Client: The target is 2-amino-4-hydroxy-6-hydroxymethyldihydropteridine pyrophosphokinase from Flavobacteriales: MLYNHVVLLLGTNVGDKKKNIENAHVALYSVGLLIENHTIVLENQPVEFTSENLFFNQIIEAKTSLSPIELLKKIKKIEQDMGRKYAKPLDGEIYTDRLIDIDILYYNRINYVSKDLVIPHPRAFTRKFVLDLLSML

The starting nanobody is: QVQLVESGGGLVQPGGSLRLSCAASRSIDSFLIVGWYRQAPGKERESVASHFVFGVIHYADSVKGRFTISRDNAKNTVYLQMNSLKPEDTAVYYCTTYDLAEFRRSWGQGTQVTVSS

A model of the two together, with the target as the first chain:
């Protein structure tokens, strides 16, 4: 089976943050990602961020047979499904907050630019915590 | 695999400068994260400087403003210019590359930098 190498950034700042990261791993596995490695989970440093909410972040390295767009589609569904599980029951259609963000940092050695997806990620590499996590790989 | 060979280490007095070089055995392309780590006796290896894709550069807080990383892809070489050296900078300095597409890190053998009066 042919596999593509992807690097993902996980982030969460609400709810049970460690459990959110664990649940994201399970969800990514269920859509066919083979997680090869991951960083520790990094907690926000109060001095470097406006600290209304603490973030937990992790980078994972995975293999997938999904194309970049297929991967994005699966990721967006995971983000929606996880957010729905933690939303309060509401009458009518109201926003549910997302518990987890999953960003694609790299997909193989490609540059990919479309309306919905830019790889390598256009803004992640300007953030210190991302560079710290990448240094741990 | 990439083989990395460091040079330029030595003994220098506080306030002095050294320039480290790292020769790579194959082409360094834009998808290779390159960097310098250091390890003092009895301590864990720590990141000093990294040159990420798209020219993004990160320095450890302890060296920011004193050290400059650069890369010359045509010469397959990574440099670390170290200015205003302090005794705390004494360590073995390792050149490293990380290939994000293959999930593979390579290390040099290291070069000793000693800052002492």

Consultant: All structures and binding effects discussed here are inferred by computation, not measured.

Client: What does Arg105→Tyr do in the binder's CDR3?

Consultant: It underperforms the starting design in silico. Arg105 hydrogen-bonds to the backbone of target Leu137, whereas the tyrosine design cannot be placed reliably. Arginine's long, flexible side chain may suit that backbone better, and it stays.

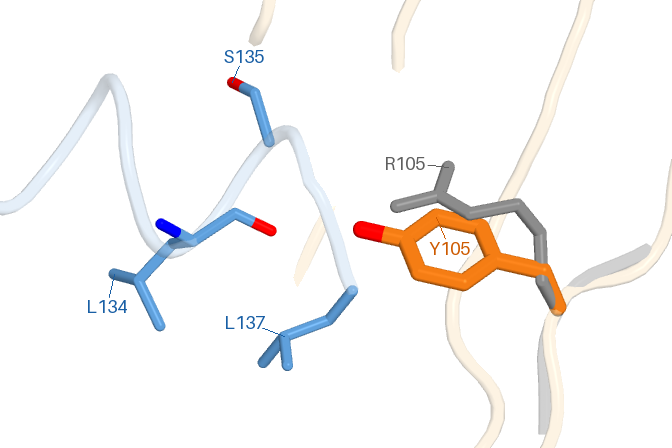
Arg105→Tyr overlaid on the earlier pose, with the old side chain gray, the new one orange, and target Leu134, Ser135 and Leu137 blue. The close-ups each come from a single predicted structure, whose polar contacts are dashed; a bond that most other predictions lack is treated as absent in the text.

Client: And Val53→Pro in CDR2?

Consultant: Predicted affinity is higher, making this the baseline. Valine lies against target Tyr106, while proline meets target Phe125. Binder Phe54 also reaches Phe125, and the backbone of binder Ser30 bonds to Tyr106, though binder His58 leaves target Leu131. Proline's rigidity may shape the loop to fit these aromatic rings.

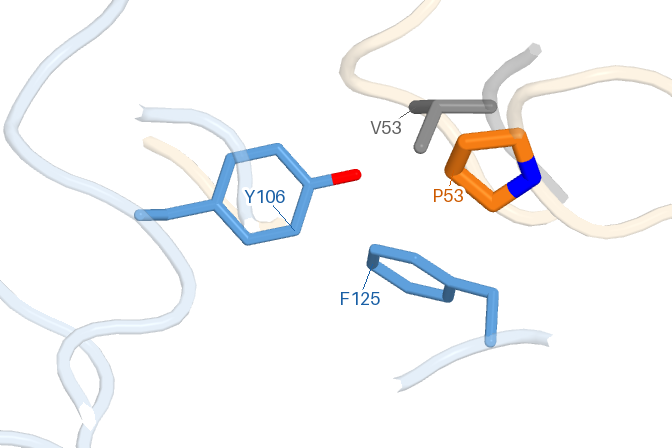
Val53→Pro with target Tyr106 and Phe125.

Client: What about Arg105→Tyr on this baseline?

Consultant: It is again predicted to bind more weakly and is dropped. Arginine's bond to target Leu137 gives way to an uncertain pose, so Pro53 does not rescue the substitution.

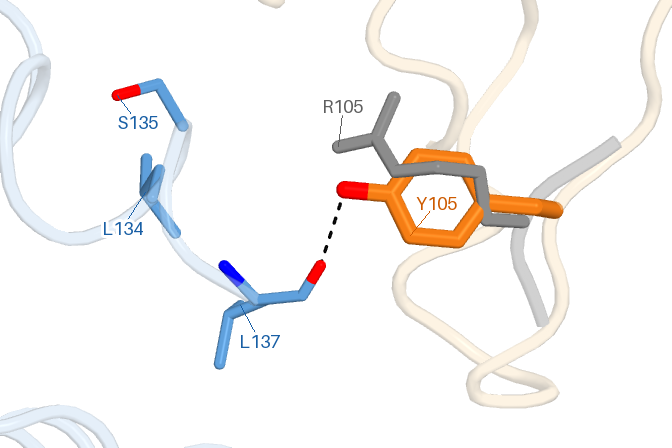
Arg105→Tyr with target Leu134, Ser135 and Leu137.

Client: How does Arg26→Tyr + Asp29→Glu fare in CDR1?

Consultant: The pair is computed to be unfavorable, so the baseline stands. Binder Arg26 sits near the like charge of target Arg109, with which binder Asp29 forms a salt bridge. Removing repulsion while keeping an acid sounds helpful, but no dependable pose emerges, and this design cannot separate the two mutations.

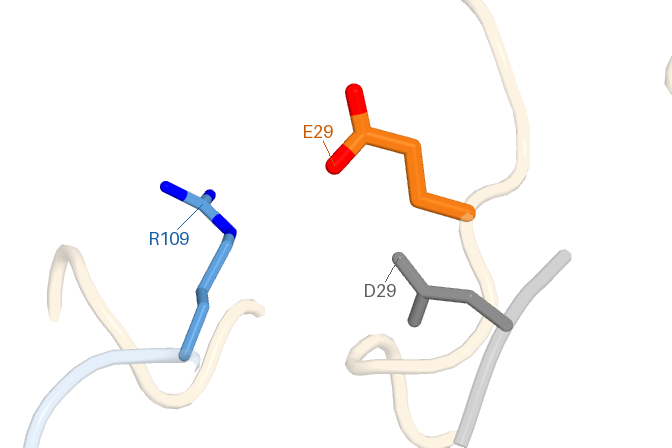
Asp29→Glu with target Arg109.

Client: What about His58→Asn + Phe103→Ser, in CDR2 and CDR3?

Consultant: This design outperforms the baseline in silico, and both mutations carry forward. His58 only grazes target Lys128 and Asp132, and Asn58 has no lasting contact. Phe103 rests against a largely polar target patch including His5, Glu36 and Glu61, where Ser103 instead hydrogen-bonds to His5 and Glu61. A small hydroxyl may suit that patch better, though either mutation could be responsible. The gain comes despite binder Asp29 losing its salt bridge.

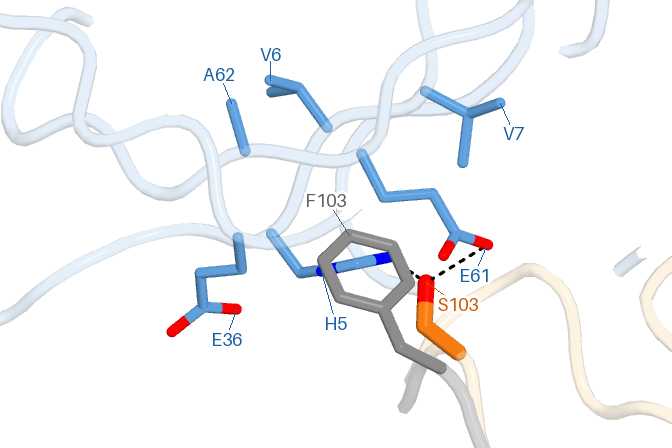
Phe103→Ser with target His5, Val6, Val7, Glu36, Glu61 and Ala62.

Client: And Phe52→Leu + Leu100→Phe, in the same two loops?

Consultant: Predicted affinity is far lower, and neither is kept. Phe52 nestles against target Phe125, Leu131 and Leu134. Leu100 touches target Tyr106 and Phe125, and its backbone bonds to target His5. Both replacements are hydrophobic, yet the design has no convincing placement, suggesting that shape matters too.

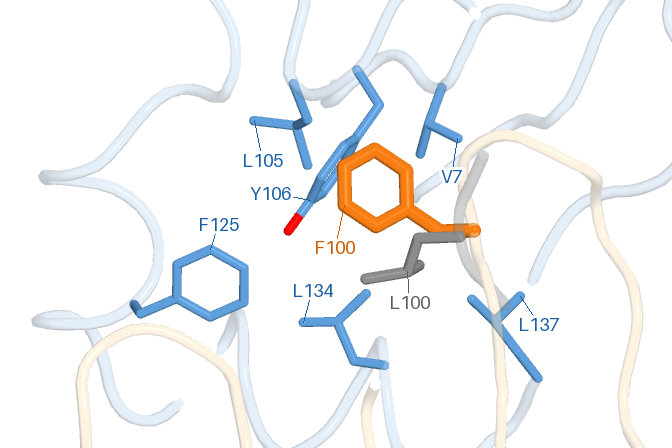
Leu100→Phe overlaid on the earlier pose, with target residues including Val7, Tyr106 and Phe125.

Client: What does Leu100→Phe do alone?

Consultant: It is expected to give a weaker binder, so leucine stays. The ring keeps target Tyr106 and adds Val7, but loses Phe125 and the bond to His5. Binder Pro53 also moves from Phe125 to Tyr106, and binder Glu102 loses a salt bridge to target Arg109 as binder Asp29 regains one. The extra bulk may disturb the surrounding fit.

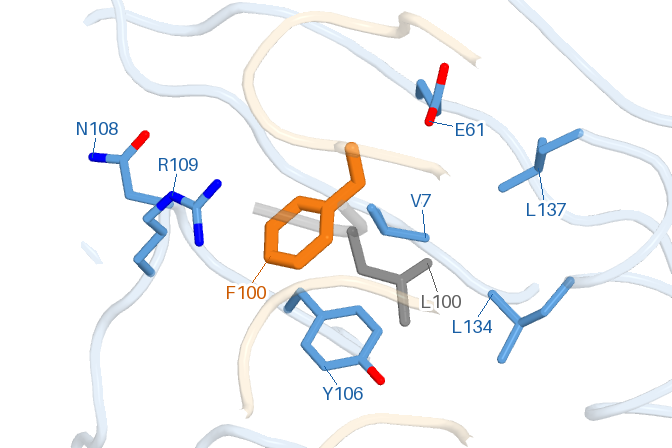
Leu100→Phe with target residues including Val7, Tyr106 and Arg109.

Client: How about Leu32→Phe + Ile57→Thr, in CDR1 and CDR2?

Consultant: The design is predicted to bind more tightly and becomes the baseline. Neither original residue contacts the target consistently, nor does Thr57, and Phe32 merely brushes target Arg109. Binder Asp29 recovers its salt bridge to Arg109, while binder Ser30 loses its bond to target Tyr106. These contacts do not clearly explain the gain.

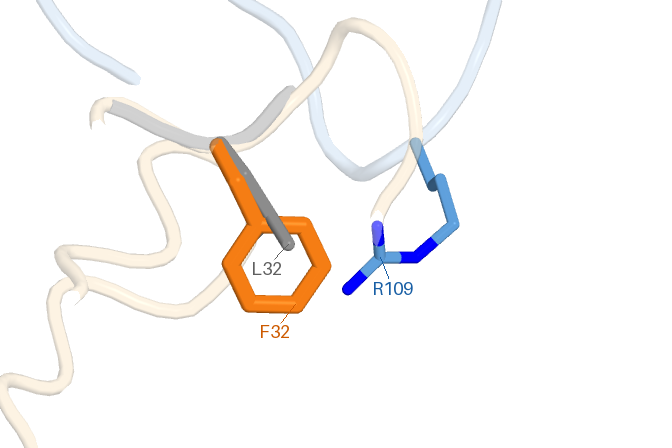
Leu32→Phe with target Arg109.

Client: What happens with Phe52→Tyr + Asp99→Leu?

Consultant: It underperforms heavily in silico and is discarded. In the baseline, Phe52 contacts target Leu131 and Leu134, and Asp99 in CDR3 pairs with target Arg109. The mutant's pose is unreliable. A hydroxyl among leucines, the missing negative charge, or both could be responsible.

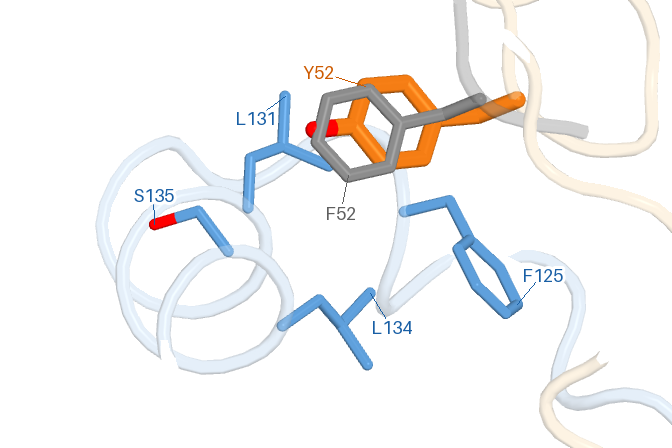
Phe52→Tyr with target Phe125, Leu131, Leu134 and Ser135.

Client: And Phe52→His + Ala101→Ser?

Consultant: This is expected to be a much weaker binder, leaving the baseline unchanged. His52 still touches target Leu131 and Leu134, and Ser101 in CDR3 meets target Arg109 as alanine does. Other contacts reshuffle, with binder Phe54 trading target Phe125 for Pro120. Histidine may be too polar for the leucines, though this design does not isolate it.

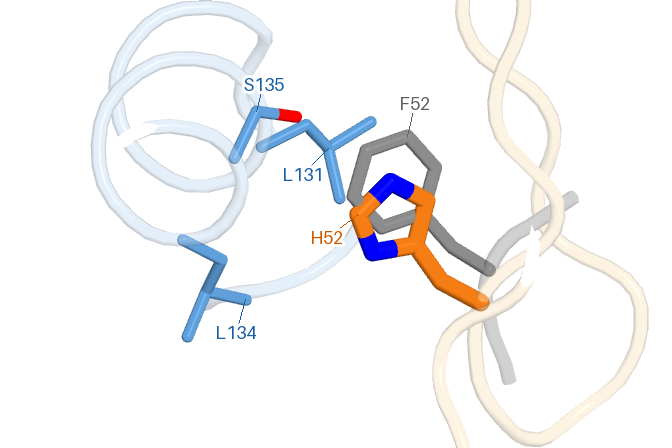
Phe52→His with target Leu131, Leu134 and Ser135.

Client: What about Phe52→Ser by itself?

Consultant: It is computed to be strongly unfavorable, so Phe52 remains. Without the ring against target Leu131 and Leu134, no trustworthy pose appears. Together with the leucine, tyrosine and histidine designs, this suggests a need for a large ring without polar groups.

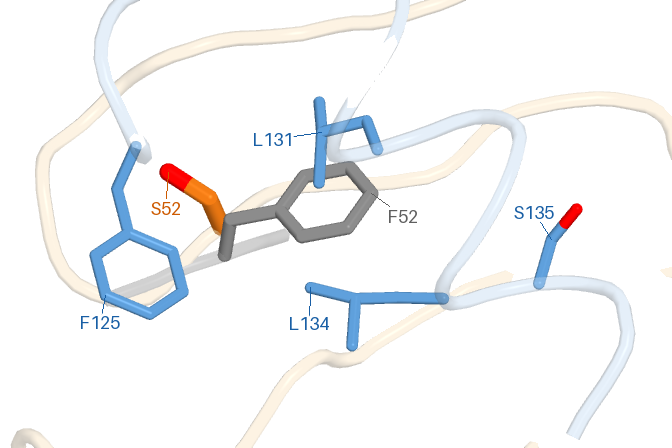
Phe52→Ser with target Phe125, Leu131, Leu134 and Ser135.

Client: How does Ala101→Ser + Ser103→Thr do in CDR3?

Consultant: Predicted affinity is about the same, and the baseline is retained. Ser101 preserves the contact with target Arg109. Thr103 keeps the bond to target His5 and touches Glu61 without bonding to it. Binder Asp99 and Glu102 lose salt bridges to Arg109, perhaps offset by new bonds from binder Tyr37 and Asn58 to target Ser135 and Asp132, respectively. This tolerance points to His52 as the likelier problem in the earlier pair.

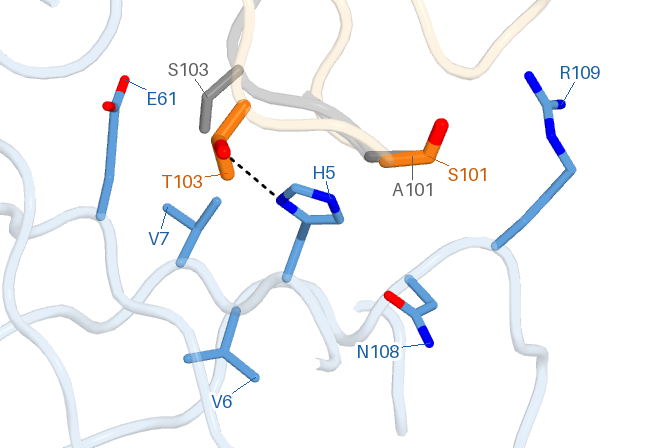
Ala101→Ser + Ser103→Thr with target residues including His5, Glu61 and Arg109.

Client: And Arg105→Gly?

Consultant: The design is predicted to bind far more weakly and is set aside. Glycine loses the bond to target Leu137 and makes no stable contact instead. Since tyrosine also underperforms, arginine's reach and hydrogen-bond donors probably matter more than bulk alone.

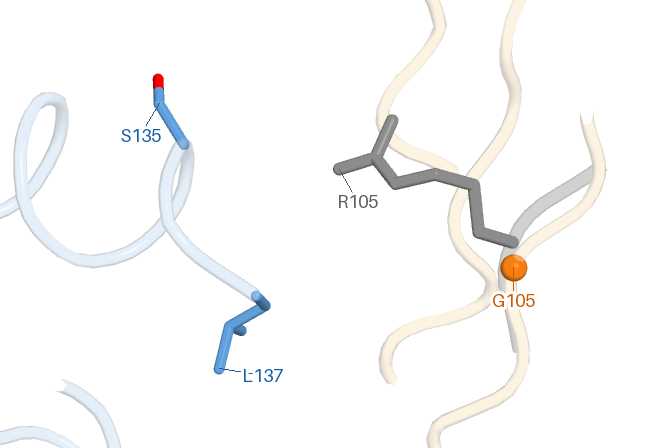
Arg105→Gly with target Ser135 and Leu137.

Client: What does Ser30→Pro do in CDR1?

Consultant: Predicted affinity is lower, so serine stays. Ser30 lightly touches target Tyr106, while proline has no persistent partner. So faint a contact hardly explains the result, but proline may restrict the loop unhelpfully.

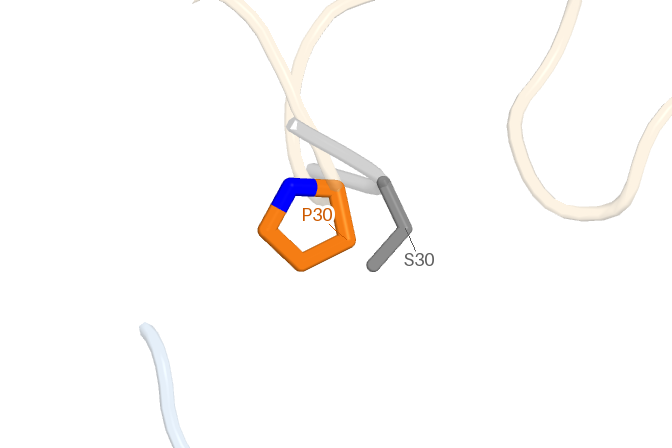
Ser30→Pro, with no target residue near enough to draw.

Client: What about Asp29→Glu alone?

Consultant: It outperforms the baseline in silico by a wide margin and is kept. The pose shifts, and Asp29's salt bridge to target Arg109 gives way to hydrogen bonds between Arg109 and the backbones of binder Glu29, Ser30 and Phe31. Binder Phe32 gains target Val7, while Phe31 stops packing against target Tyr106 and Arg109. The longer acid may act by favoring a different loop arrangement. Its earlier pairing with Arg26→Tyr underperforms, so that partner or the different baseline presumably matters.

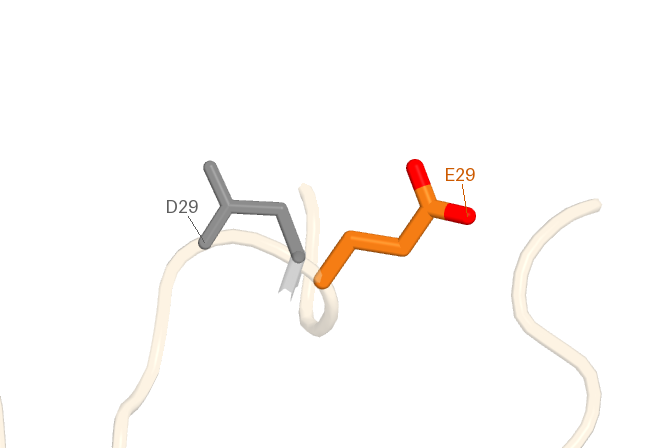
Asp29→Glu with the old binder overlaid on the new pose and no target residue near enough to draw.

Client: Which design is best overall?

Consultant: The one carrying Asp29→Glu + Leu32→Phe + Val53→Pro + Ile57→Thr + His58→Asn + Phe103→Ser: QVQLVESGGGLVQPGGSLRLSCAASRSIESFFIVGWYRQAPGKERESVASHFPFGVTNYADSVKGRFTISRDNAKNTVYLQMNSLKPEDTAVYYCTTYDLAESRRSWGQGTQVTVSS

Its interface is modelled with confidence, and its predicted affinity is far higher than the starting design's.

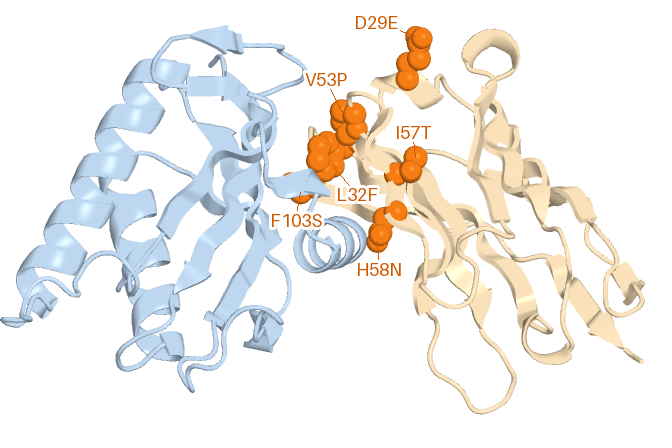
The final complex, with the target pale blue, the binder pale orange and the mutated side chains as orange spheres.

Client: What does this target want from a binder?

Consultant: The predictions favor nonpolar side chains on its hydrophobic surface. In the final pose, binder Phe52 meets target Leu134, and binder Pro53 and Phe54 cover target Tyr106. Binder Phe32 now lies against target Val7, Tyr106, Leu134 and Leu137, with binder Leu100 also touching Val7.

They also favor hydrogen bonds around that packing. Binder Arg105 reaches the backbone of target Ser135 and Leu137, and the hydroxyl-bearing binder residues Tyr98 and Ser103 engage target Glu61. Binder Asn58 now bonds to target Lys128, Asp132 and Ser135. With glutamate at binder position 29, the CDR1 backbone holds target Arg109.

In the binder, the predictions argue against replacing Phe52 or Arg105, enlarging Leu100 to phenylalanine, or putting proline at position 30, although those comparisons all precede the shift in pose.